The site on the chemotaxis protein CheC from Pseudomonadota poses a problem of mixed chemistry. Its helices present nonpolar side chains right beside acids and amides, so a binder has to cover a greasy surface while finding partners for the polar groups it buries.

Target sequence: MRSFSELEMDALTEAFNLSLGEAAATFSAIVREEIELSVPTIEILSRDGLTQRLESSQPAGASERLCRINQHFNAASGFQTDALLLFPEHGSLEIVRRMLGDDTPIQHITELEQDALAEIGNIIINSCMSSLANLFKTEMTGSLPRVQSRTVASLLDDKDASDVILVARIGMSMAAHNLSGFVLFIMDVPSIENFMAQVSRLFHLPEPGESPVL

Starting design, a 70-residue minibinder: SKPLSSRELSIARLAIIVTAKAQYPKYKDLSDKTSFNKILKRVEEVLAEFGFELTDDLRAWARRSFDKLK

In silico complex, binder last:
């Protein structure tokens, strides 16, 4: 896989950034709280590299437990992506309490709360993916959401740690409650190349490997 | 009726969970059948506010959600 230029990486960032506004508004309405989203960080790294990034961002490091909500998407235009919504397990309880309007303390996620988180995840992730689909004028087909509790160390264990991926990582925060999480979009090499071609057409970027002409 | 999109289905399912959770304390001491039917009637009203019909699939979802509250 070739290196991407600074212009290509900026275009990737903008494509994902354009997908976030509706998702943020939807999430805020669900939790009845203002949600702040970061500018997307785009990286091309190994799965192990991503795990190390996430470990360094968590208070308990590799042992931090996260609620992971994930869906797999296939675009009719030919790329695939895994979309992940990640919260610390305690943060997931707070989200559910906000949504349900219930002040009753809970110490762990029940089956009903898992069902609620799955539907929240589906709404948020599909808002992002619908915006990308519209941007690229393609149809996307998504799997059913899966909700799992994972440590950061085991978060990506279902794939080869040495695989090269593109990751778009977006931080989420509810500042009033010191809660944070992430949205991740993960693509394998064939999907990266397909996706970049579509981004390049959208933003009218120069051919790969060409120097800018004055 | 038209099938709900994936997003619409998730909204309907979430509305059912929220409704069942909110209503359950009110009816928990009644028989299983009576409690569920009272909650289901409120579920139908809430779904109608979103423009959704109480389909057989959503009724089954409501049943499963109710059973998880017990």

The binder lays helix 1 across this site, with helix 3 touching one end. All structures and binding outcomes here come from prediction, and none has been measured. Edits are always to the binder, and each mutant is built on and compared with the current lead, which at first is the starting design.

## Mutant 1: positions 10, 39 and 61

With Ser10 to Gly, Ile39 to Val and Trp61 to Tyr, predicted affinity stands below that of the current lead. In the lead, Ser10 of helix 1 hydrogen-bonds to target Glu119 and Asn122, and Trp61 of helix 3 rests on target Asp115. Ile39, in helix 2, makes no lasting contact. The mutant has no reliable docked structure. Glycine lacks the hydroxyl and tends to loosen helices, but the three edits cannot be separated.

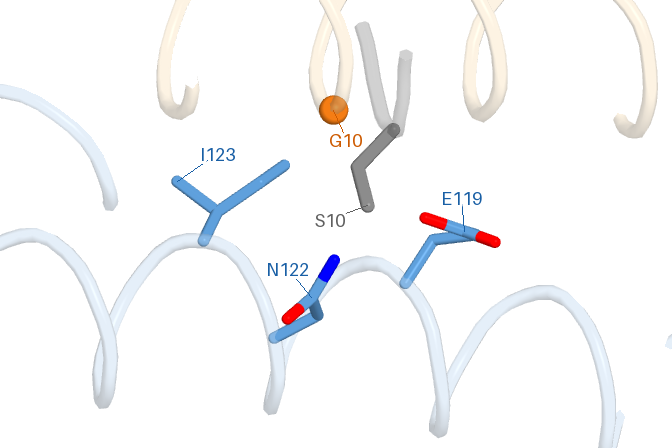
Ser10 to Gly beside target Glu119, Asn122 and Ile123, with the old side chain gray, the new one orange and target residues blue. In every panel, a dashed line is a polar contact in that particular model; the text follows the consensus of the predictions, so the two can differ.

## Mutant 2: position 68

When introduced into this binder, Lys68 to Asn is predicted to impair binding. Lys68, in helix 3, lies against target Leu112 and forms a salt bridge with Asp115. Asparagine is shorter and neutral, so it probably supplies neither contact well, though the mutant's placement is too uncertain to check.

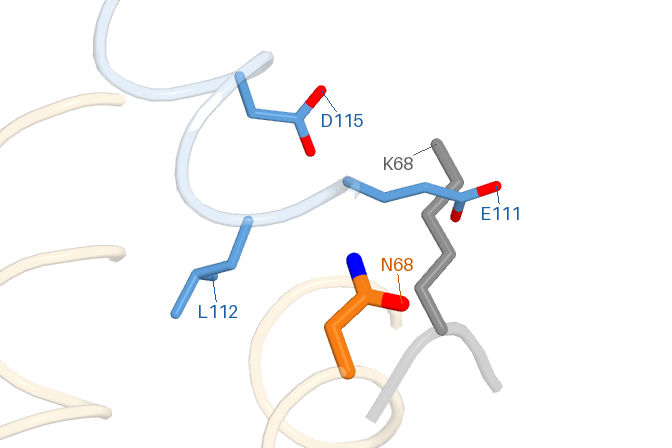
Lys68 to Asn near target Glu111, Leu112 and Asp115.

## Mutant 3: position 10

For Ser10 to Tyr, the modelled interface is likely far worse than the current lead's. Serine fits closely against target Glu119, Asn122 and Ile123, while the mutant finds no convincing way to dock. Tyrosine keeps a hydroxyl but carries it beyond a large ring, which probably cannot fit here.

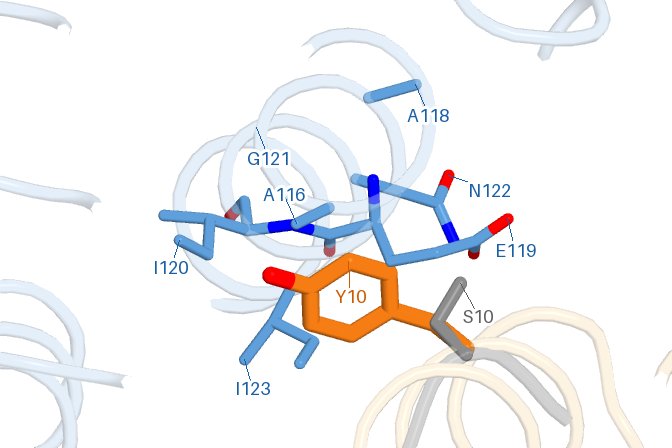
Ser10 to Tyr, laid onto the lead's pose, with target Ala116, Glu119, Asn122, Ile123 and their neighbors.

## Mutant 4: positions 7 and 13

Introduced into the current lead, Arg7 to Met and Arg13 to Leu produce a predicted loss in binding. On helix 1, Arg7 hydrogen-bonds to target Thr26 and Ser127, and Arg13 pairs with Glu119. The nonpolar replacements can make neither kind of bond. The mutant's pose is unresolved, and either edit could be responsible.

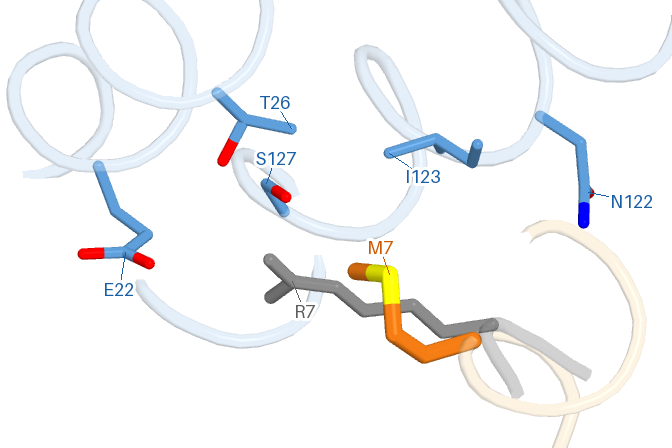
Arg7 to Met, laid onto the lead's pose, near target Glu22, Thr26 and Ser127.

## Mutant 5: positions 3, 13 and 18

Following Pro3 to Leu, Arg13 to His and Val18 to Lys, the binder is predicted to hold the target far more tightly. His13 still lies against target Glu119, with a hydrogen bond replacing the salt bridge. Val18 touches target Met99 and Leu100, whereas Lys18 keeps only Leu100 and brings its charge near the like-charged Arg32. Neither residue at position 3 makes steady contact.

These contacts do not explain the gain. Removing proline may steady the start of helix 1, but no edit is isolated. All three carry forward into the new lead.

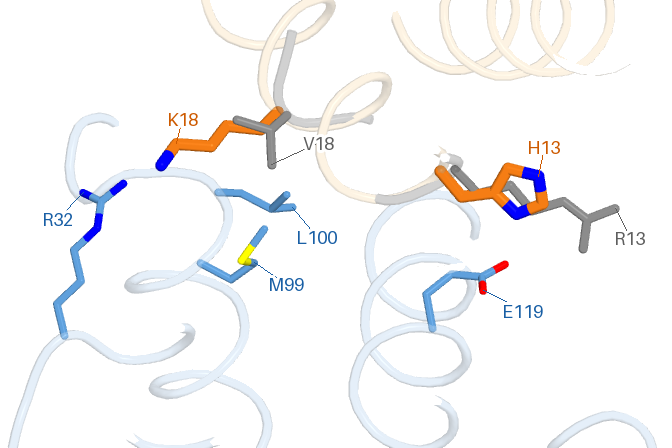
Val18 to Lys and Arg13 to His with target Arg32, Met99, Leu100 and Glu119.

## Mutant 6: positions 6 and 18

Predicted affinity after Ser6 to Thr and Lys18 to Arg falls far below that of the current lead. Ser6, early in helix 1, hydrogen-bonds to target Asn122, which threonine only grazes. Arg18 behaves like lysine, touching target Leu100 and sitting near Arg32. The lost bond is the visible difference, perhaps because threonine's methyl hinders a close approach, but arginine may share the blame.

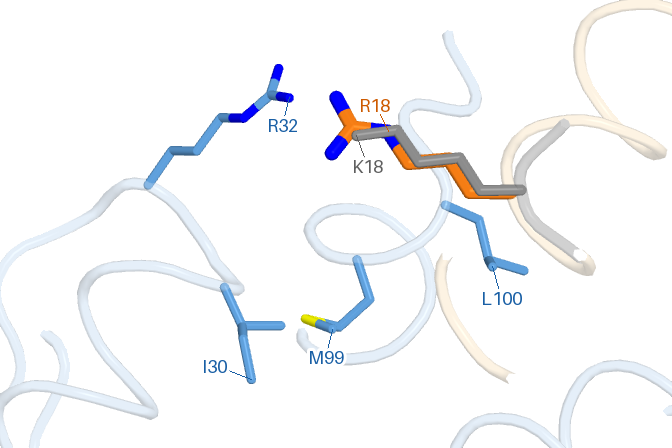
Lys18 to Arg among target Ile30, Arg32, Met99 and Leu100.

## Mutant 7: positions 11 and 14

In this binder, Ile11 to Thr and Leu14 to Gln are predicted to impair binding severely. Ile11 only brushes target Ile123, but Leu14, midway along helix 1, nestles among target Met99, Ala116, Glu119 and Ile120. No dependable complex emerges for the mutant. Burying an amide in that largely nonpolar patch is the likelier cost, although both edits add polarity.

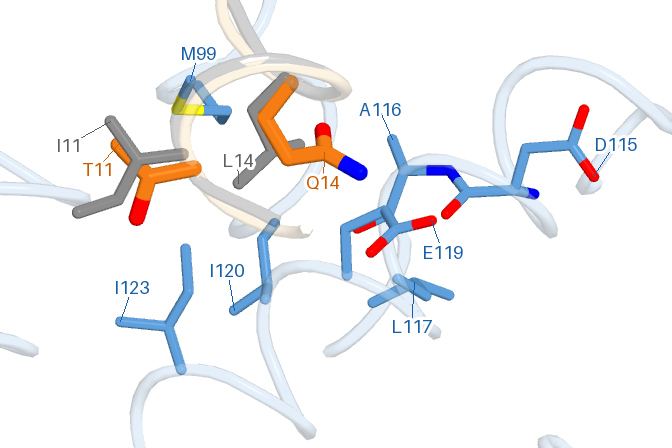
Leu14 to Gln and Ile11 to Thr, laid onto the lead's pose, with target Met99, Ala116, Ile120 and Ile123.

## Mutant 8: positions 7, 17 and 69

With Arg7 to Leu, Ile17 to Lys and Leu69 to Ala, the computed interface is likely much poorer than the current lead's. In the lead, Arg7 hydrogen-bonds to target Thr26. Ile17 of helix 1 covers target Leu112, Asp115 and Ala116, and Leu69 of helix 3 also meets Leu112. The mutant cannot be placed with confidence. It plausibly suffers from losing a hydrogen-bond donor and two nonpolar partners for Leu112 at once.

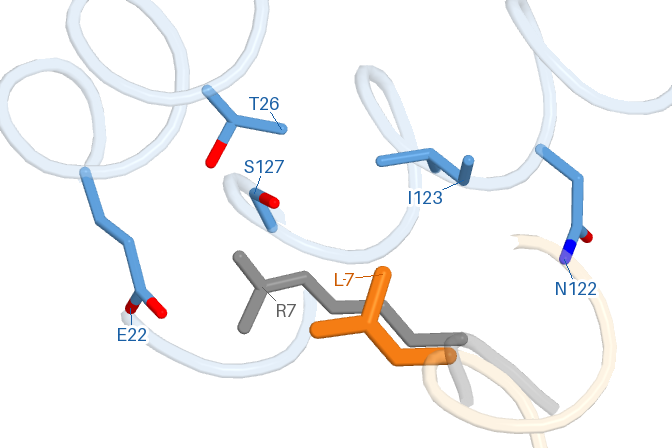
Arg7 to Leu, laid onto the lead's pose, near target Glu22, Thr26 and Ser127.

## Mutant 9: position 4

Introduced into the current lead, Leu4 to Lys produces a predicted gain in binding. Neither side chain holds a contact with the target, but neighboring Leu3 now settles onto target Phe73, Met129 and Ser130. The effect appears indirect: a lysine content to face water may let the start of helix 1 turn Leu3 toward the target. This mutant becomes the lead.

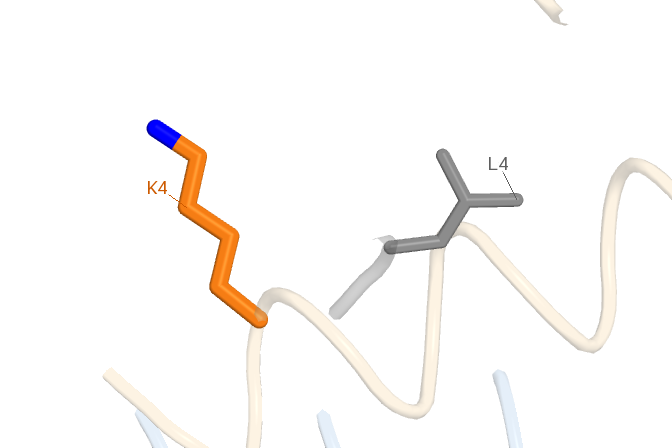
Leu4 to Lys, with the old binder laid onto the new pose and no target residue close enough to draw.

## Mutant 10: position 68

Following Lys68 to Asp, the binder is expected to bind far less tightly. Both side chains touch target Glu111 and Leu112, but aspartate replaces the salt bridge to Asp115 with a negative charge close to both acids. Together with the asparagine in mutant 2, this suggests that the position needs a long, positive side chain.

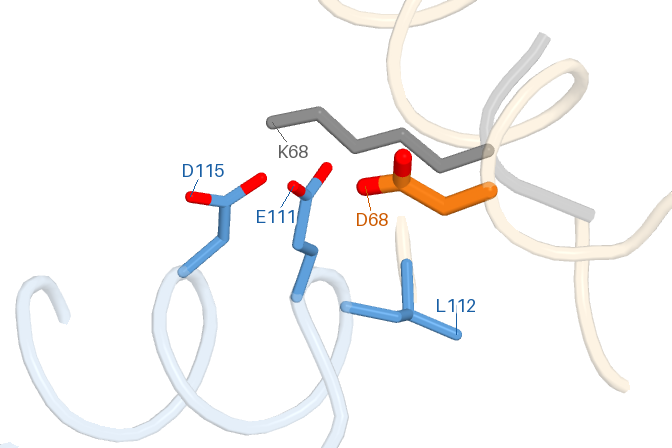
Lys68 to Asp facing target Glu111, Leu112 and Asp115.

## Mutant 11: positions 2 and 18

After Lys2 to Asn and Lys18 to Trp, predicted affinity is lower than the current lead's. Lys2 skims the target from Glu139 to Thr141, while Asn2 rests on Thr141 and hydrogen-bonds to the Gly142 backbone. Trp18, like lysine, touches target Leu100. Binder Ser1 gains contacts with target Glu139 and Met140, and binder Lys21 reaches target Leu112 as Lys68 leaves it. The added contacts bring no benefit, and the cause of the drop is unclear.

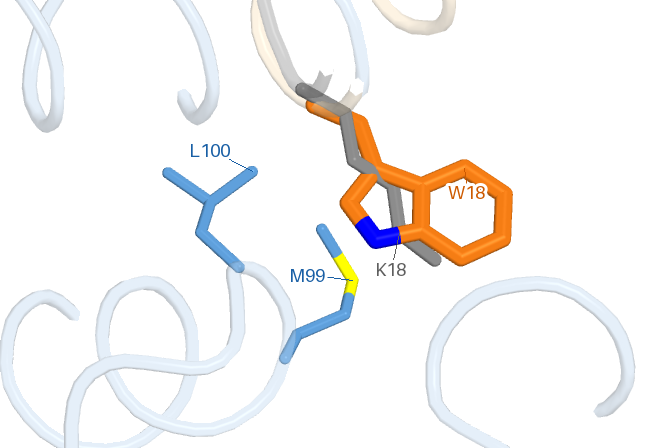
Lys18 to Trp beside target Met99 and Leu100.

## Mutant 12: position 10

Placed in this binder, Ser10 to Lys is predicted to weaken binding greatly. Serine bonds to target Glu119 and Asn122, and the mutant yields no trustworthy pose. Lysine could in principle pair with Glu119, but probably lacks room. With glycine and tyrosine also faring poorly, this position appears to want both small size and a hydroxyl.

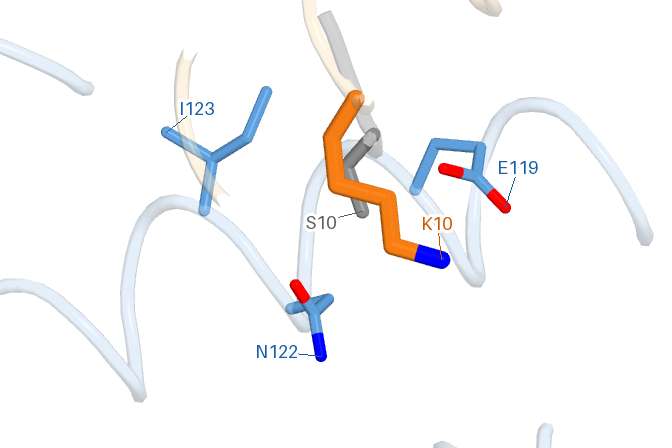
Ser10 to Lys with target Glu119, Asn122 and Ile123.

## Mutant 13: positions 6, 7 and 21

For Ser6 to Asp, Arg7 to Tyr and Lys21 to Asn, the modelled interface is likely far inferior to the current lead's. Asp6 loses serine's hydrogen bonds to target Asn122. Arg7 pairs with target Glu22, bonds to Ser127 and lies along Ile123 and Asn126, while Tyr7 keeps only Ile123. Further along helix 1, Asn21 retains target Leu100 but gives up the salt bridge to Asp102, and binder Ile17 also slips off Leu100. Polar links vanish at all three positions, so the loss cannot be assigned to one.

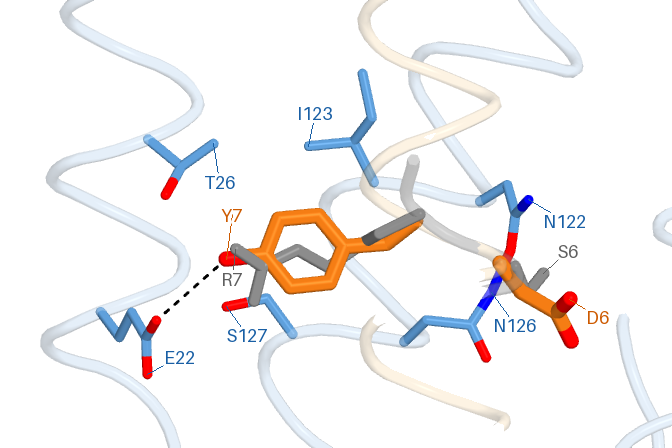
Arg7 to Tyr and Ser6 to Asp near target Glu22, Asn122, Ile123 and Ser127.

## Mutant 14: position 6

Made in the current lead, Ser6 to Ile produces a large predicted loss in binding. Isoleucine touches target Gly142 but makes neither of serine's hydrogen bonds to Asn122. Binder Ser10 gains contact with Asn122, while Lys21 loses target Asp102 and Lys68 loses Leu112, suggesting that the whole binder shifts. Threonine, aspartate and isoleucine all lose the bonding to Asn122, and this single edit gives the best evidence that it matters.

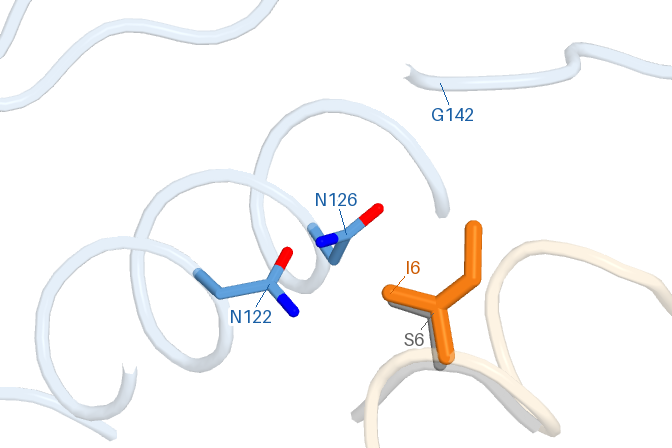
Ser6 to Ile with target Asn122, Asn126 and Gly142.

## Mutant 15: position 18

Following Lys18 to Phe, the binder is predicted to bind much less tightly. The ring adds target Met99 and Ala116 to lysine's Leu100 contact, and binder Lys2 gains target Thr141. However, binder Ile17 loses Leu100 and Lys21 no longer rests on Asp102. A rigid ring may disturb its neighbors' fit, which could also apply to the tryptophan in mutant 11.

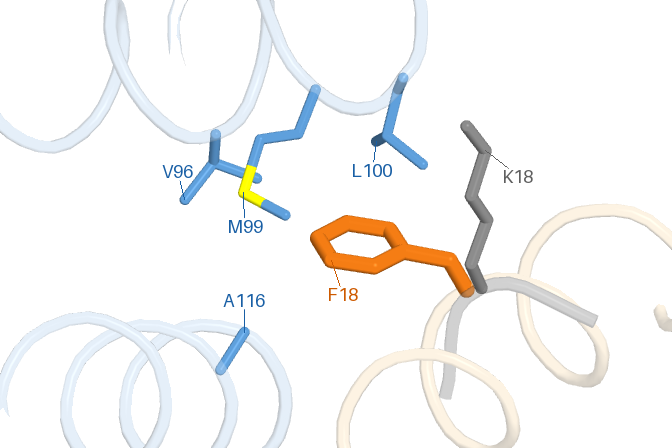
Lys18 to Phe among target Val96, Met99, Leu100 and Ala116.

## Mutant 16: positions 11 and 21

With Ile11 to Trp and Lys21 to Asn, predicted affinity stands above that of the current lead. Trp11 keeps target Ile123 and extends to Ile30. Asn21 keeps target Leu100 and trades the Asp102 salt bridge for a hydrogen bond to Thr104 and contact with Leu112. Binder Ser6 adds a bond to target Asn126, and Arg7 exchanges Glu22 and Ser127 for Ser130. Binder Lys2 gains target Thr141, while Ile17 leaves Leu100.

Wider nonpolar coverage by tryptophan is a plausible benefit. Asn21 also appears in mutant 13, so it is compatible with a gain without being shown to cause one. Both edits are kept.

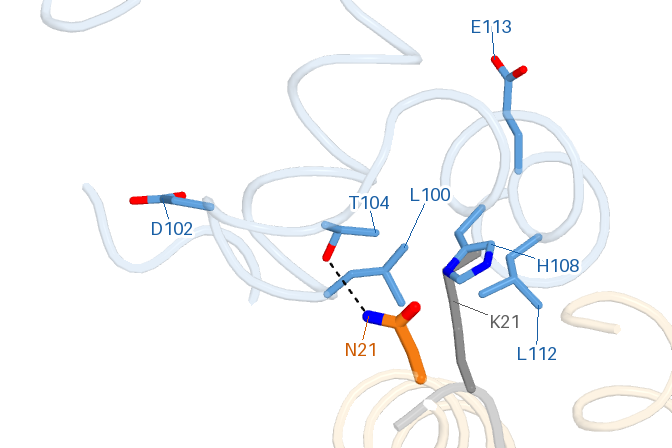
Lys21 to Asn with target Leu100, Asp102, Thr104 and Leu112.

## The final design and the target's preferences

Mutant 16 is the best design overall, with a confidently modelled interface and predicted binding far better than at the start. It carries Leu3, Lys4, Trp11, His13, Lys18 and Asn21.

Final sequence: SKLKSSRELSWAHLAIIKTANAQYPKYKDLSDKTSFNKILKRVEEVLAEFGFELTDDLRAWARRSFDKLK

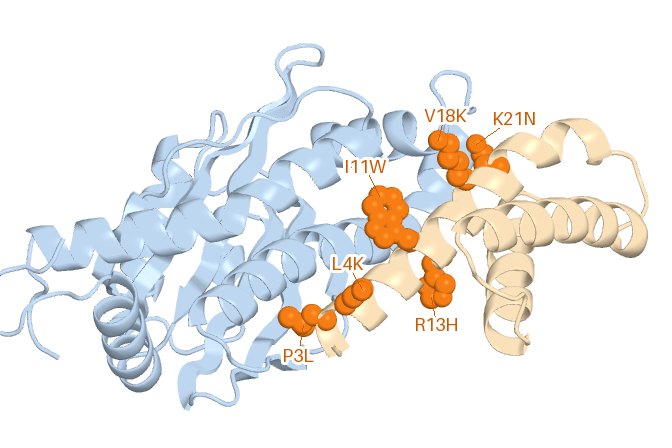
The final complex, with the target pale blue, the binder pale orange and side chains that differ from the start as orange spheres.

The predictions favor serines at binder positions 6 and 10, where helix 1 approaches target Asn122 and Glu119. Arg7 and His13 add hydrogen bonds on either side. On helix 3, positive charge suits target Asp115, which pairs with Lys68 and, in the final model, Arg64.

Nonpolar side chains appear to carry the rest, though they are tested only in combined edits. Binder Leu3 sits on target Phe73, Met129 and Met140, Trp11 on Ile30 and Ile123, and Leu14 on Met99, Ala116 and Ile120. Ile17 and Leu69 cover target Leu112. At binder position 4, away from the target, lysine is favored over leucine.

The predictions argue against larger residues at binder positions 6 and 10, a neutral amide or an acid at 68, and, less firmly, polar replacements at 14 and 17. They also disfavor aromatic rings at 18, where lysine fares best despite the nearby target Arg32 and where extra packing brings no predicted gain.